The target was a DUF386 domain-containing protein from Ancylomarina.

Target sequence: MIIDKIENLNIYKNLSDRLAKGIEYINNSDFSKIDLGTYQIEGDDVFAMVQEYNTRKIEDCKLEGHSKYIDIQYLIAGEEHIGLTSKTNQELEVRNDEGDYAFYKGDSTLFKFDQAVFGIFFPDDLHMPCVGLNQISKVRKVVVKVRI

Starting antibody Fv, numbered sequentially along each chain: VH: EVQLVESGAEVKKPGASVKVSCKASGYTFTSYTIHWVRQAPGQRLEWMGWIEIFLNKIKYSQKFQDRVTITRDTSASTAYMELSSLRSEDTAIYYCARSLPLGSGSSGLSGGGAIDYWGQGTLVTVSS VL: QSALTQPASVSGSPGQSITISCTGTSSDGVDPAAVSWFQQHPGKAPKLMLYDGSERASGVSSRFSGSKSGNTASLTISGLQAEDEADYYCSSFDFNLNWVFGGGTKLTVL

Folding the sequences together gives this model.
């Protein structure tokens, strides 16, 4: 998993051509002018989702992973904590191949996300987004999906 | 203004099929999901399935999966629902409805899934 | 099969407050925090009132509020008016992205 300052996002273009296209989308987009929805970048190999939601209590959040796509996650507005852990032998709770996600039981380490940082989550990077520790707040987020 | 306009009422015989259209306007059609929901007279709302327009991903209710086909035409900003092998108990109002994007993991589940705009409904009557 | 349980009916007098409950079970995989509420007048399409448990849809009066406790979501209507007489449905979805509606609650304003 990669968590870094948004100013360093371009360093990670060298990991793959598809990842580079996702990173360029984030750099070149004015998200103040982009509505909620799903946006094509390169067919179904690279696409973006602009989402908005309220954070939740940690007990209502789910530890998840994806098998077909890498996530680039950047918070356009608001803040959340994301629980982070490597996939090892966690108990599978739910699998949805159509949605490309699975939920797992397990502990995670919380990291605060806001406009200063981004995350890149590969298939073995389990993450539990949407966590509000002190108060529920509204989050606007872009998730770029990059096919492996 | 977001609008979903459905095709007109239909009368069918048992064993026939019906195809209801849902024309969207006032928003970017490919950025949202279309649900199909029916309501028999005096009965509860019953979810039939959804289509995520961008990826052409479709989920059917287990009850209807053998008889329902959901499609879309992005050039016409139109979704379709076809129900085959009609029975008298399929007499209902069939709604199309829009929701926020799905399928990106728990964040899509947490902030999305709200069905915010509905078509006017299409009455389908199945009589022998 | 996922299920959401609502009372079949509730009633109240003009100006009073009423609450409609919507209960899922943990075995259904339904998330009460993601509950939406719909108002349906006879002969009309449902109208979204609340989503994500407590967020009001655009143009919905502040008389409508939502809350959650455990597996139960609640819709509260304060300052009850004759026009509030309608059927009310909760909905949610499971982790396999199947949607479910509650059985509906008929609100009568007396």
């Amino acid at each position: 998993m990669i968590i870094d300052k948004i100013e360093n996002l371009n360093i990670y273009k060298n990991l793959s051509d598809r990842l580079a296209k996702g990173i360029e989308y984030i750099n070149n987009s004015d998200f103040s002018k982009i509505d909620l929805g799903t946006y094509q970048i390169e067919g179904d190999d690279v696409f973006a989702m602009v989402q908005e939601y309220n954070t939740r209590k940690i007990e209502d959040c789910k530890l998840e992973g994806h098998s077909k796509y890498i996530d680039i996650q950047y918070l356009i507005a608001g803040e959340e904590h994301i629980g982070l852990t490597s996939k090892t032998n966690q108990e599978l709770e739910v699998r949805n191949d159509e949605g490309d996600y699975a939920f797992y039981k397990g502990d995670s380490t919380l990291f605060k996300f806001d406009q200063a940082v981004f995350g890149i989550f590969f298939p073995d990077d389990l993450h539990m987004p949407c966590v509000g520790l002190n108060q529920i707040s509204k989050v606007r987020k872009v998730v770029v999906k990059v096919r492996i | 203004e977001v609008q979903l306009v459905e095709s007109g009422a239909e009368v069918k015989k048992p064993g026939a099929s019906v195809k209801v259209s849902c024309k969207a306007s006032g928003y970017t059609f490919t950025s949202y999901t279309i649900h199909w929901v029916r309501q028999a007279p005096g009965q509860r709302l019953e979810w039939m399935g959804w289509i995520e327009i961008f990826l052409n991903k479709i989920k059917y209710s287990q009850k209807f999966q053998d008889r329902v086909t959901i499609t879309r035409d992005t050039s016409a900003s139109t979704a379709y629902m076809e129900l085959s092998s009609l029975r008298s108990e399929d007499t209902a109002i069939y709604y199309c409805a829009r929701s926020l994007p799905l399928g990106s993991g728990s964040s899509g589940l947490s902030g999305g899934g709200a069905i915010d705009y509905w078509g006017q409904g299409t009455l389908v009557t199945v009589s022998s | 099969q996922s299920a959401l349980t609502q009372p079949a009916s509730v009633s109240g007098s003009p100006g009073q407050s009423i609450t409609i409950s919507c209960t899922g079970t943990s075995s259904d995989g339904v998330d009460p925090a993601a509950v939406s509420w719909f108002q349906q007048h006879p002969g009309k399409a449902p109208k979204l009132m609340l989503y994500d448990g407590s967020e009001r849809a655009s143009g919905v009066s502040s008389r409508f509020s939502g809350s959650k406790s455990g597996n139960t979501a609640s819709l509260t209507i304060s300052g009850l008016q004759a026009e509030d007489e309608a059927d009310y449905y909760c909905s949610s979805f499971d982790f396999n992205l199947n949607w479910v509606f509650g059985g509906g609650t008929k609100l009568t304003v007396l």

All structures and binding effects described here came from computation, and none was measured.

## Variant 1: heavy 111

With heavy G111A, the binder was predicted to rank alongside the starting design. Heavy Gly111, in CDR-H3, had only grazed the target's Glu52 and Tyr53, whereas alanine rested against the target's Gln51. There seemed to be room for a methyl group but little to gain from it, and the edit was dropped.

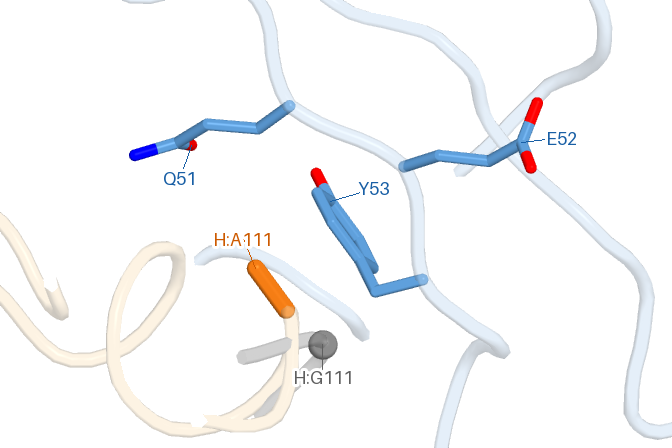
Heavy G111A near the target's Gln51, Glu52 and Tyr53, with the old side chain gray, the new one orange and target residues blue. The close-ups each come from a single predicted structure, whose polar contacts are dashed; the text follows the consensus of the predictions, so the two can differ.

## Variant 2: heavy 31

Benchmarked against the starting design, the heavy S31D variant ranked far lower for predicted binding. Heavy Ser31, in CDR-H1, had lain against the target's Gly37 and hydrogen-bonded to the backbone of its Thr38. With aspartate, no reliable pose emerged, so any explanation is tentative: a carboxylate may fit poorly so close to the target's backbone. Serine stayed.

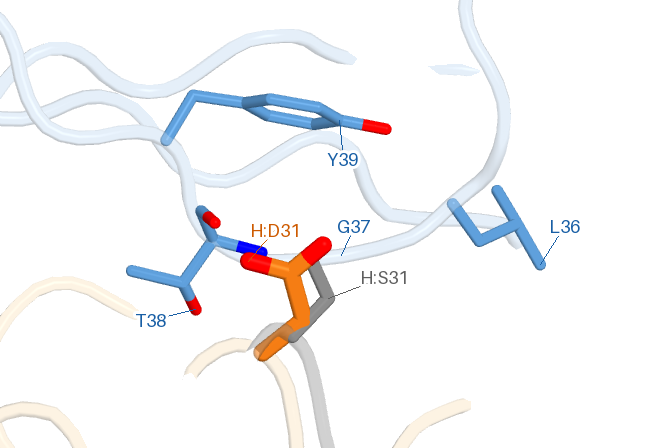
Heavy S31D beside the target's Leu36, Gly37, Thr38 and Tyr39.

## Variant 3: light 52

In the presence of light D52N, predicted binding appeared essentially unaffected. Light Asp52, in CDR-L2, had brushed the target's Asn54 and Arg56, and the neutral asparagine made no lasting contact. The salt bridge from light Lys68 to the target's Asp60 also disappeared, which suggested that neither charge was critical. The edit was not kept.

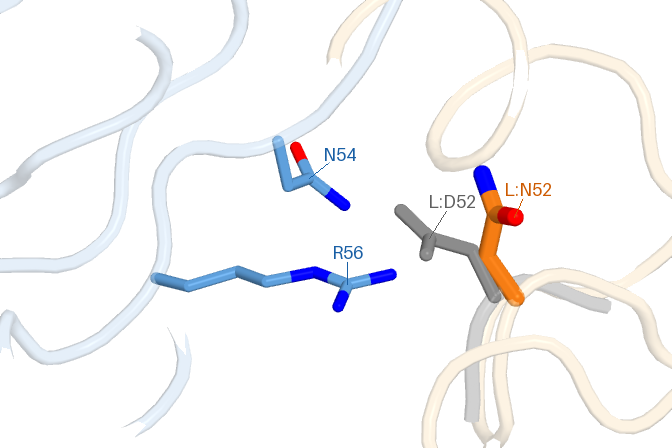
Light D52N near the target's Asn54 and Arg56.

## Variant 4: heavy 106, light 32, 95 and 98

Heavy S106G with light P32I, F95Y and N98K gave improved predicted binding. Heavy Ser106 had bonded to the target's Glu64 and lain against its Phe103. Glycine instead made a backbone hydrogen bond to the target's Gln73, while heavy Gly108 took over bonding to Glu64, suggesting that the loop had resettled.

In CDR-L3, light Tyr95 kept phenylalanine's contacts with the target's Lys62, Val94, Tyr101 and Phe103 and added a hydrogen bond to Lys62. Light positions 32 and 98 had no stable contact before or after. No single edit could be credited, and all four entered the best design so far.

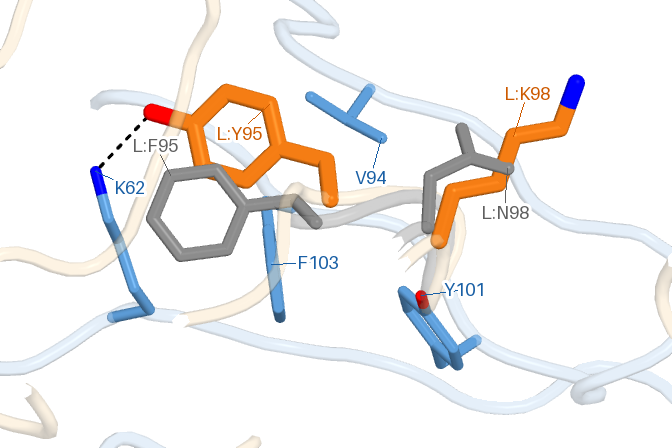
Light F95Y and N98K, shown with the target's Lys62, Val94, Tyr101 and Phe103.

## Variant 5: heavy 103 and 108, light 34

When the binder underwent heavy G103S and G108R with light A34T, its complex was predicted to form far less readily than that of the best design so far. Heavy Arg108 gave up glycine's backbone bond to the target's Glu64. It reached the target's Asp60, Lys62 and Phe103, but brought its positive charge close to the target's Arg56. Heavy Leu109 also lost the target's Tyr101 and Phe103.

Heavy Ser103 and light Thr34 made only glancing contact. Repulsion and crowding at heavy 108 were plausible causes, though untested alone. All three edits were discarded.

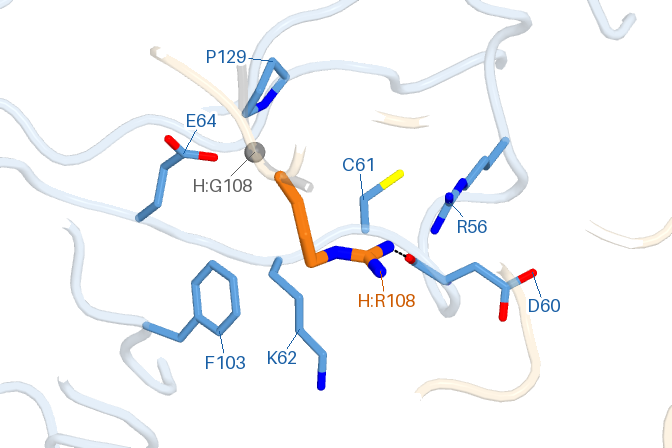
Heavy G108R among the target's Arg56, Asp60, Lys62, Glu64 and Phe103.

## Variant 6: heavy 54 and 102

With heavy F54Y and L102V, the binder was predicted to rank below the best design so far. Heavy Phe54, in CDR-H2, had packed against the target's Thr38, Tyr39, Gln40 and Phe47. Tyrosine lost Phe47, and neighbouring heavy Leu55 lost the target's Asp44. Heavy 102 made no lasting contact as either residue. The hydroxyl may have shifted a well-seated ring, but the edits were not separated, and neither was kept.

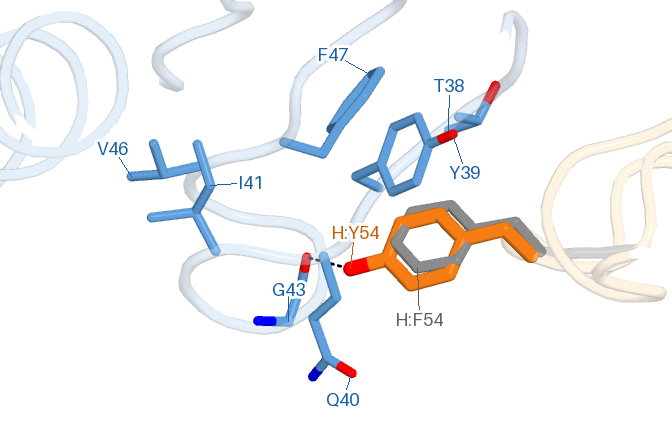
Heavy F54Y beside the target's Thr38, Tyr39, Gln40 and Phe47.

## Variant 7: heavy 106, light 31, 52 and 55

Benchmarked against the best design so far, the variant with heavy G106F and light D31W, D52N and E55W ranked lower for predicted binding. Heavy Phe106 left the target's Gln73, bonded to its Glu64 and packed around its Arg56, Lys62 and Phe103. Heavy Gly108 lost its own bond to Glu64.

Light Trp31 exchanged a salt bridge with the target's Arg56 for packing, and light Trp55 did the same with a hydrogen bond to the target's Asn54. Light Asn52 gained a bond to Arg56. The added bulk apparently did not repay the polar contacts it displaced, and the set was dropped.

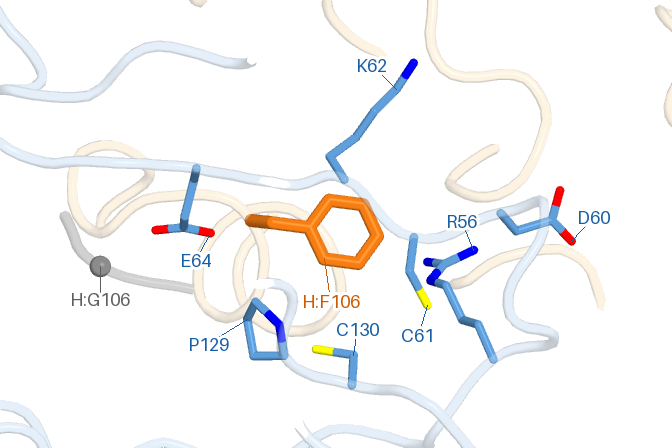
Heavy G106F near the target's Arg56, Lys62 and Glu64, with the old binder laid onto the new pose.

## Variant 8: light 95

In the presence of light Y95D, predicted binding appeared enhanced over the best design so far. Aspartate replaced tyrosine's hydrogen bond and packing at the target's Lys62 with a salt bridge. It still touched the target's Val94 and Phe103 and kept the backbone bond to its Tyr101. This lone edit showed that the ring was dispensable; the charge pairing, the smaller size or both may have helped. It was carried forward.

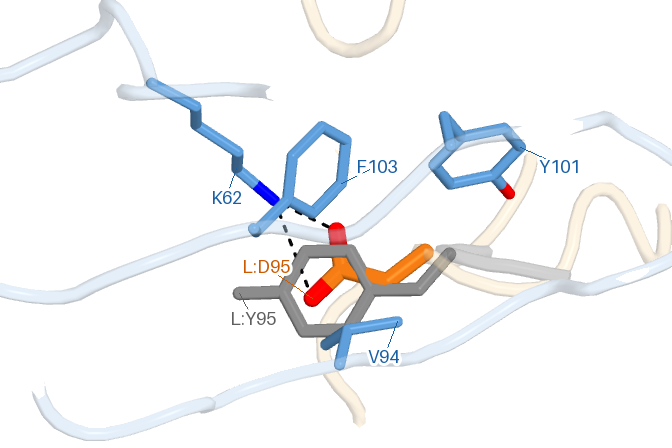
Light Y95D among the target's Lys62, Val94, Tyr101 and Phe103.

## Variant 9: heavy 59, light 33 and 95

Heavy K59T with light A33G and D95L improved predicted binding over the best design so far. Light Leu95 gave up the salt bridge to the target's Lys62 but retained the other contacts, with a nonpolar side chain suited to the target's Val94 and Phe103. Light Gly33 eased away from the target's Arg56, which now paired with light Asp52. Heavy Thr59 lost lysine's faint contact with the target's Asn96.

Credit could not be divided, but a negative charge at light 95 was evidently not required. All three edits were kept.

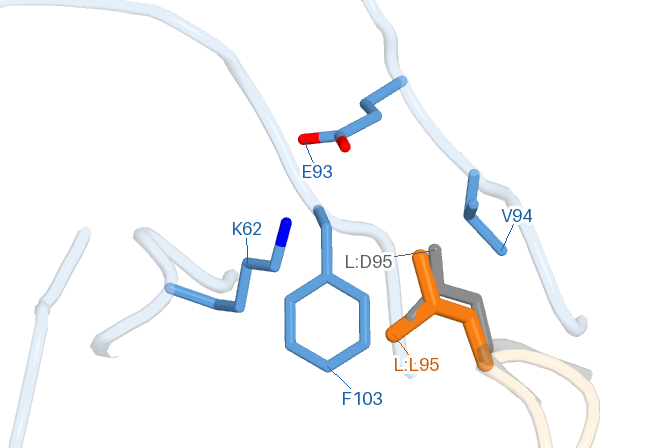
Light D95L beside the target's Lys62, Glu93, Val94 and Phe103.

## Variant 10: light 31 and 97

When the binder underwent light D31Q and L97F, its complex was expected to form about as readily as that of the best design so far. Light Phe97 extended leucine's packing on the target's Tyr101 to Phe103, while light Gln31 and Asp52 both lacked the earlier salt bridges to the target's Arg56. The CDR-H3 backbone also traded bonds to the target's Gln73 and Glu64 for bonds to its Gln51 and Lys141. Gains and losses may have cancelled, and neither edit was adopted.

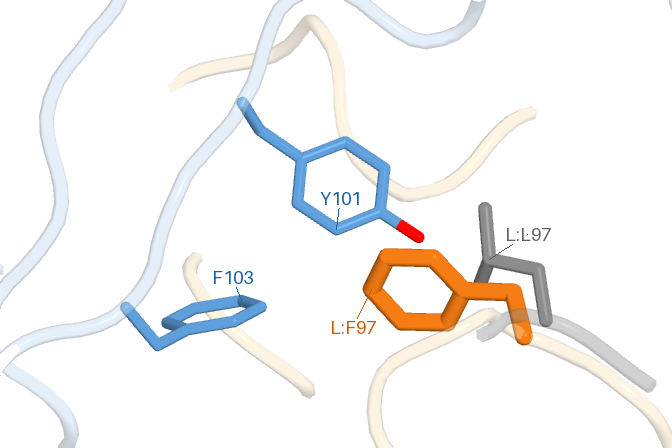
Light L97F against the target's Tyr101 and Phe103.

## Variant 11: heavy 32 and 103

With heavy Y32H and G103L, the binder was predicted to rank above the best design so far. Heavy 32 only skimmed the target's Leu36 as either residue. Heavy Leu103 packed against the target's Gly99, which glycine had scarcely reached. A residue without a side chain leaves its backbone open to such packing, so leucine was a plausible, though unisolated, source of the gain. Both edits went forward despite lost contacts elsewhere, including heavy Lys57 with the target's Glu98.

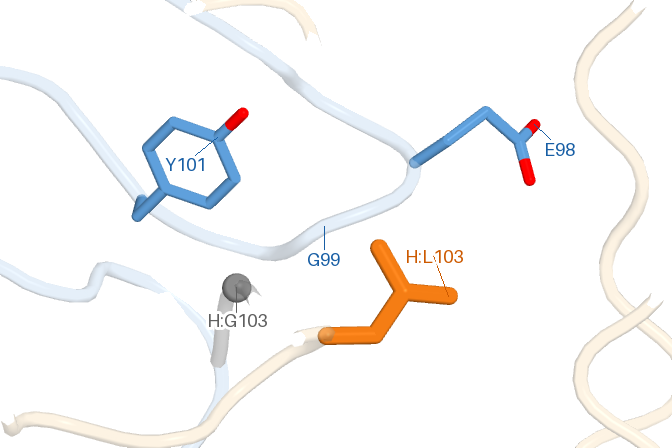
Heavy G103L near the target's Glu98, Gly99 and Tyr101.

## Variant 12: heavy 54, 107 and 110

Benchmarked against the best design so far, the variant with heavy F54Y, S107W and S110Y ranked lower for predicted binding. Heavy Tyr54 kept the target's Phe47 this time and bonded to the backbone of its Gly43, but lost its Asp44. Heavy Trp107 replaced serine's hydrogen bonds to the target's Gln51 and Lys141 with packing around its Met49. Heavy Tyr110 reached beyond the target's Tyr53 to Arg56 and Lys62.

Meanwhile, heavy Leu103, Ser104 and Gly106 each lost contacts, suggesting that the larger rings had displaced the loop. None of the edits was retained.

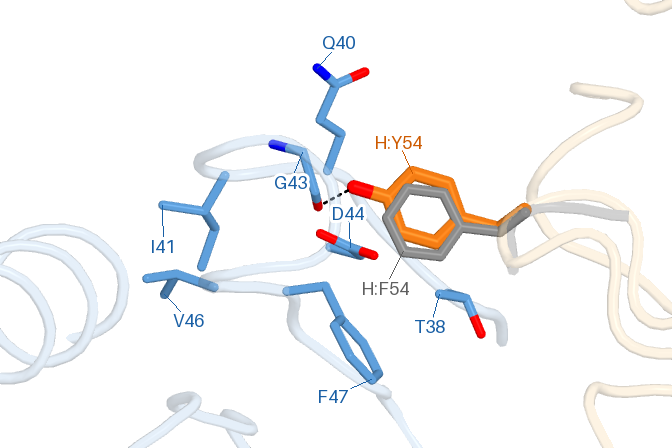
Heavy F54Y among the target's Thr38, Gln40, Gly43, Asp44 and Phe47.

## Variant 13: heavy 111, light 95

In the presence of heavy G111A and light L95Y, predicted binding appeared diminished relative to the best design so far. Heavy Ala111 settled against the target's Gln51 and Tyr53. Light Tyr95 added a backbone bond to the target's Asn96 but lost the packing that leucine had by then made on its Lys62. Heavy Ser107 lost its bond to the target's Lys141.

Alanine had been neutral earlier and replacing tyrosine had helped, so tyrosine was the likelier cause, although the background had changed. Both edits were dropped.

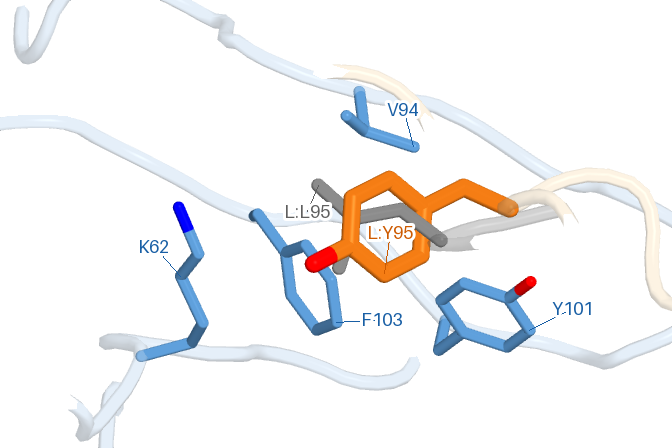
Light L95Y beside the target's Lys62, Val94, Tyr101 and Phe103.

## Variant 14: heavy 108, light 52

Heavy G108H with light D52Y gave poorer predicted binding than the best design so far. Heavy His108 still bonded to the target's Glu64 and added packing on its Tyr101, but heavy Ser104 lost backbone bonds to the target's Gly99 and Lys145. Light Tyr52 merely grazed the target's Arg56. As with arginine, a side chain at heavy 108 may have disturbed neighbouring loop residues, though neither was tried alone. The pair was set aside.

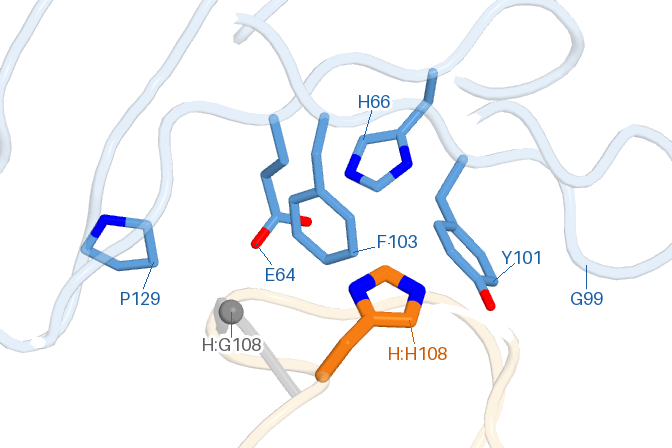
Heavy G108H near the target's Glu64, His66, Tyr101 and Phe103.

## Variant 15: heavy 31 and 104

When the binder underwent heavy S31T and S104F, its complex was predicted to form about as readily as that of the best design so far. Heavy Thr31 preserved the backbone bond to the target's Thr38 and added contact with its Tyr39. Heavy Phe104 kept the backbone bonds to the target's Gly99 and Lys145, trading serine's hydroxyl bond for packing that included the target's Phe47 and Tyr69. The contacts did not explain why this extra packing brought no gain. Neither edit was kept.

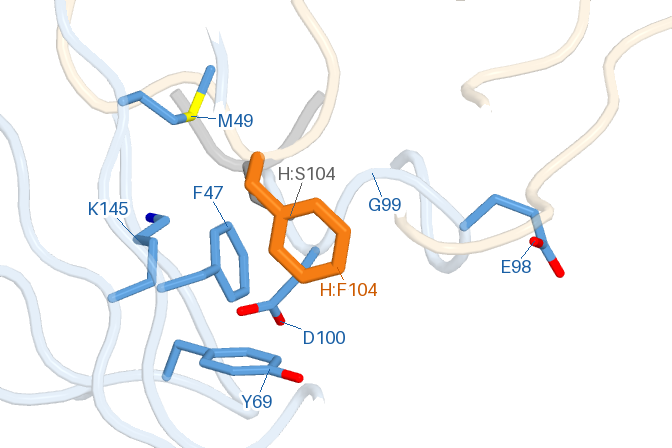
Heavy S104F among the target's Phe47, Tyr69, Gly99, Asp100 and Lys145.

## The overall best design

Variant 11 was the overall best, with a confidently modelled interface and far better predicted binding than the start. It carried heavy Y32H, K59T, G103L and S106G, and light P32I, A33G, F95L and N98K.

Final sequence: VH: EVQLVESGAEVKKPGASVKVSCKASGYTFTSHTIHWVRQAPGQRLEWMGWIEIFLNKITYSQKFQDRVTITRDTSASTAYMELSSLRSEDTAIYYCARSLPLLSGGSGLSGGGAIDYWGQGTLVTVSS VL: QSALTQPASVSGSPGQSITISCTGTSSDGVDIGAVSWFQQHPGKAPKLMLYDGSERASGVSSRFSGSKSGNTASLTISGLQAEDEADYYCSSFDLNLKWVFGGGTKLTVL

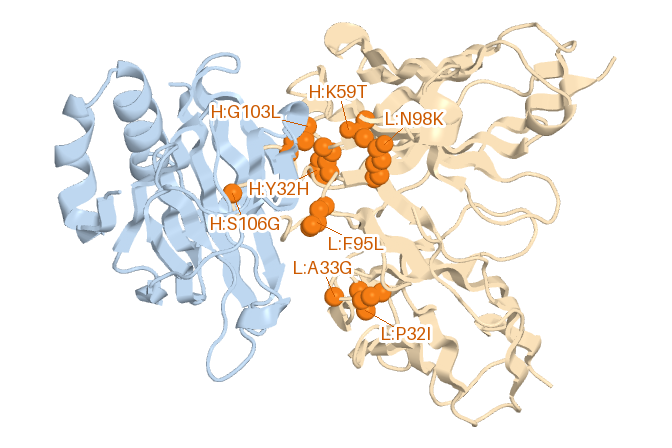
The whole final complex, with the target pale blue, the binder pale orange and side chains that differ from the start as orange spheres.

## What this target wants from a binder

The predictions favored a CDR-H3 with small residues at its centre. Heavy Gly106 and Gly108 offered backbone bonds to the target's Gln73 and Glu64, and heavy Ser107 bonded to its Gln51 and Lys141. Heavy Ser104 held the target's Gly99 and Lys145, mainly through backbone, and heavy Ser110 lay against its Tyr53.

Around that centre, they favored nonpolar packing: heavy Phe54 on the target's Phe47, heavy Leu103 on its Gly99, heavy Leu109 and light Leu97 on its Tyr101, and light Leu95 on its Val94 and Phe103. At light 95, aspartate or leucine appeared preferable to tyrosine. Heavy 31 suited a small, neutral residue. Light Asp31, Glu55 and Lys68 paired with the target's Arg56, Lys138 and Asp60, although the Arg56 and Asp60 pairings could be lost without a net predicted cost.

The clearest thing to avoid was aspartate at heavy 31. On evidence from combined edits only, the predictions also disfavored tyrosine at heavy 54, positive charge near the target's Arg56, and bulky side chains at heavy 106, 107, 108 and 110.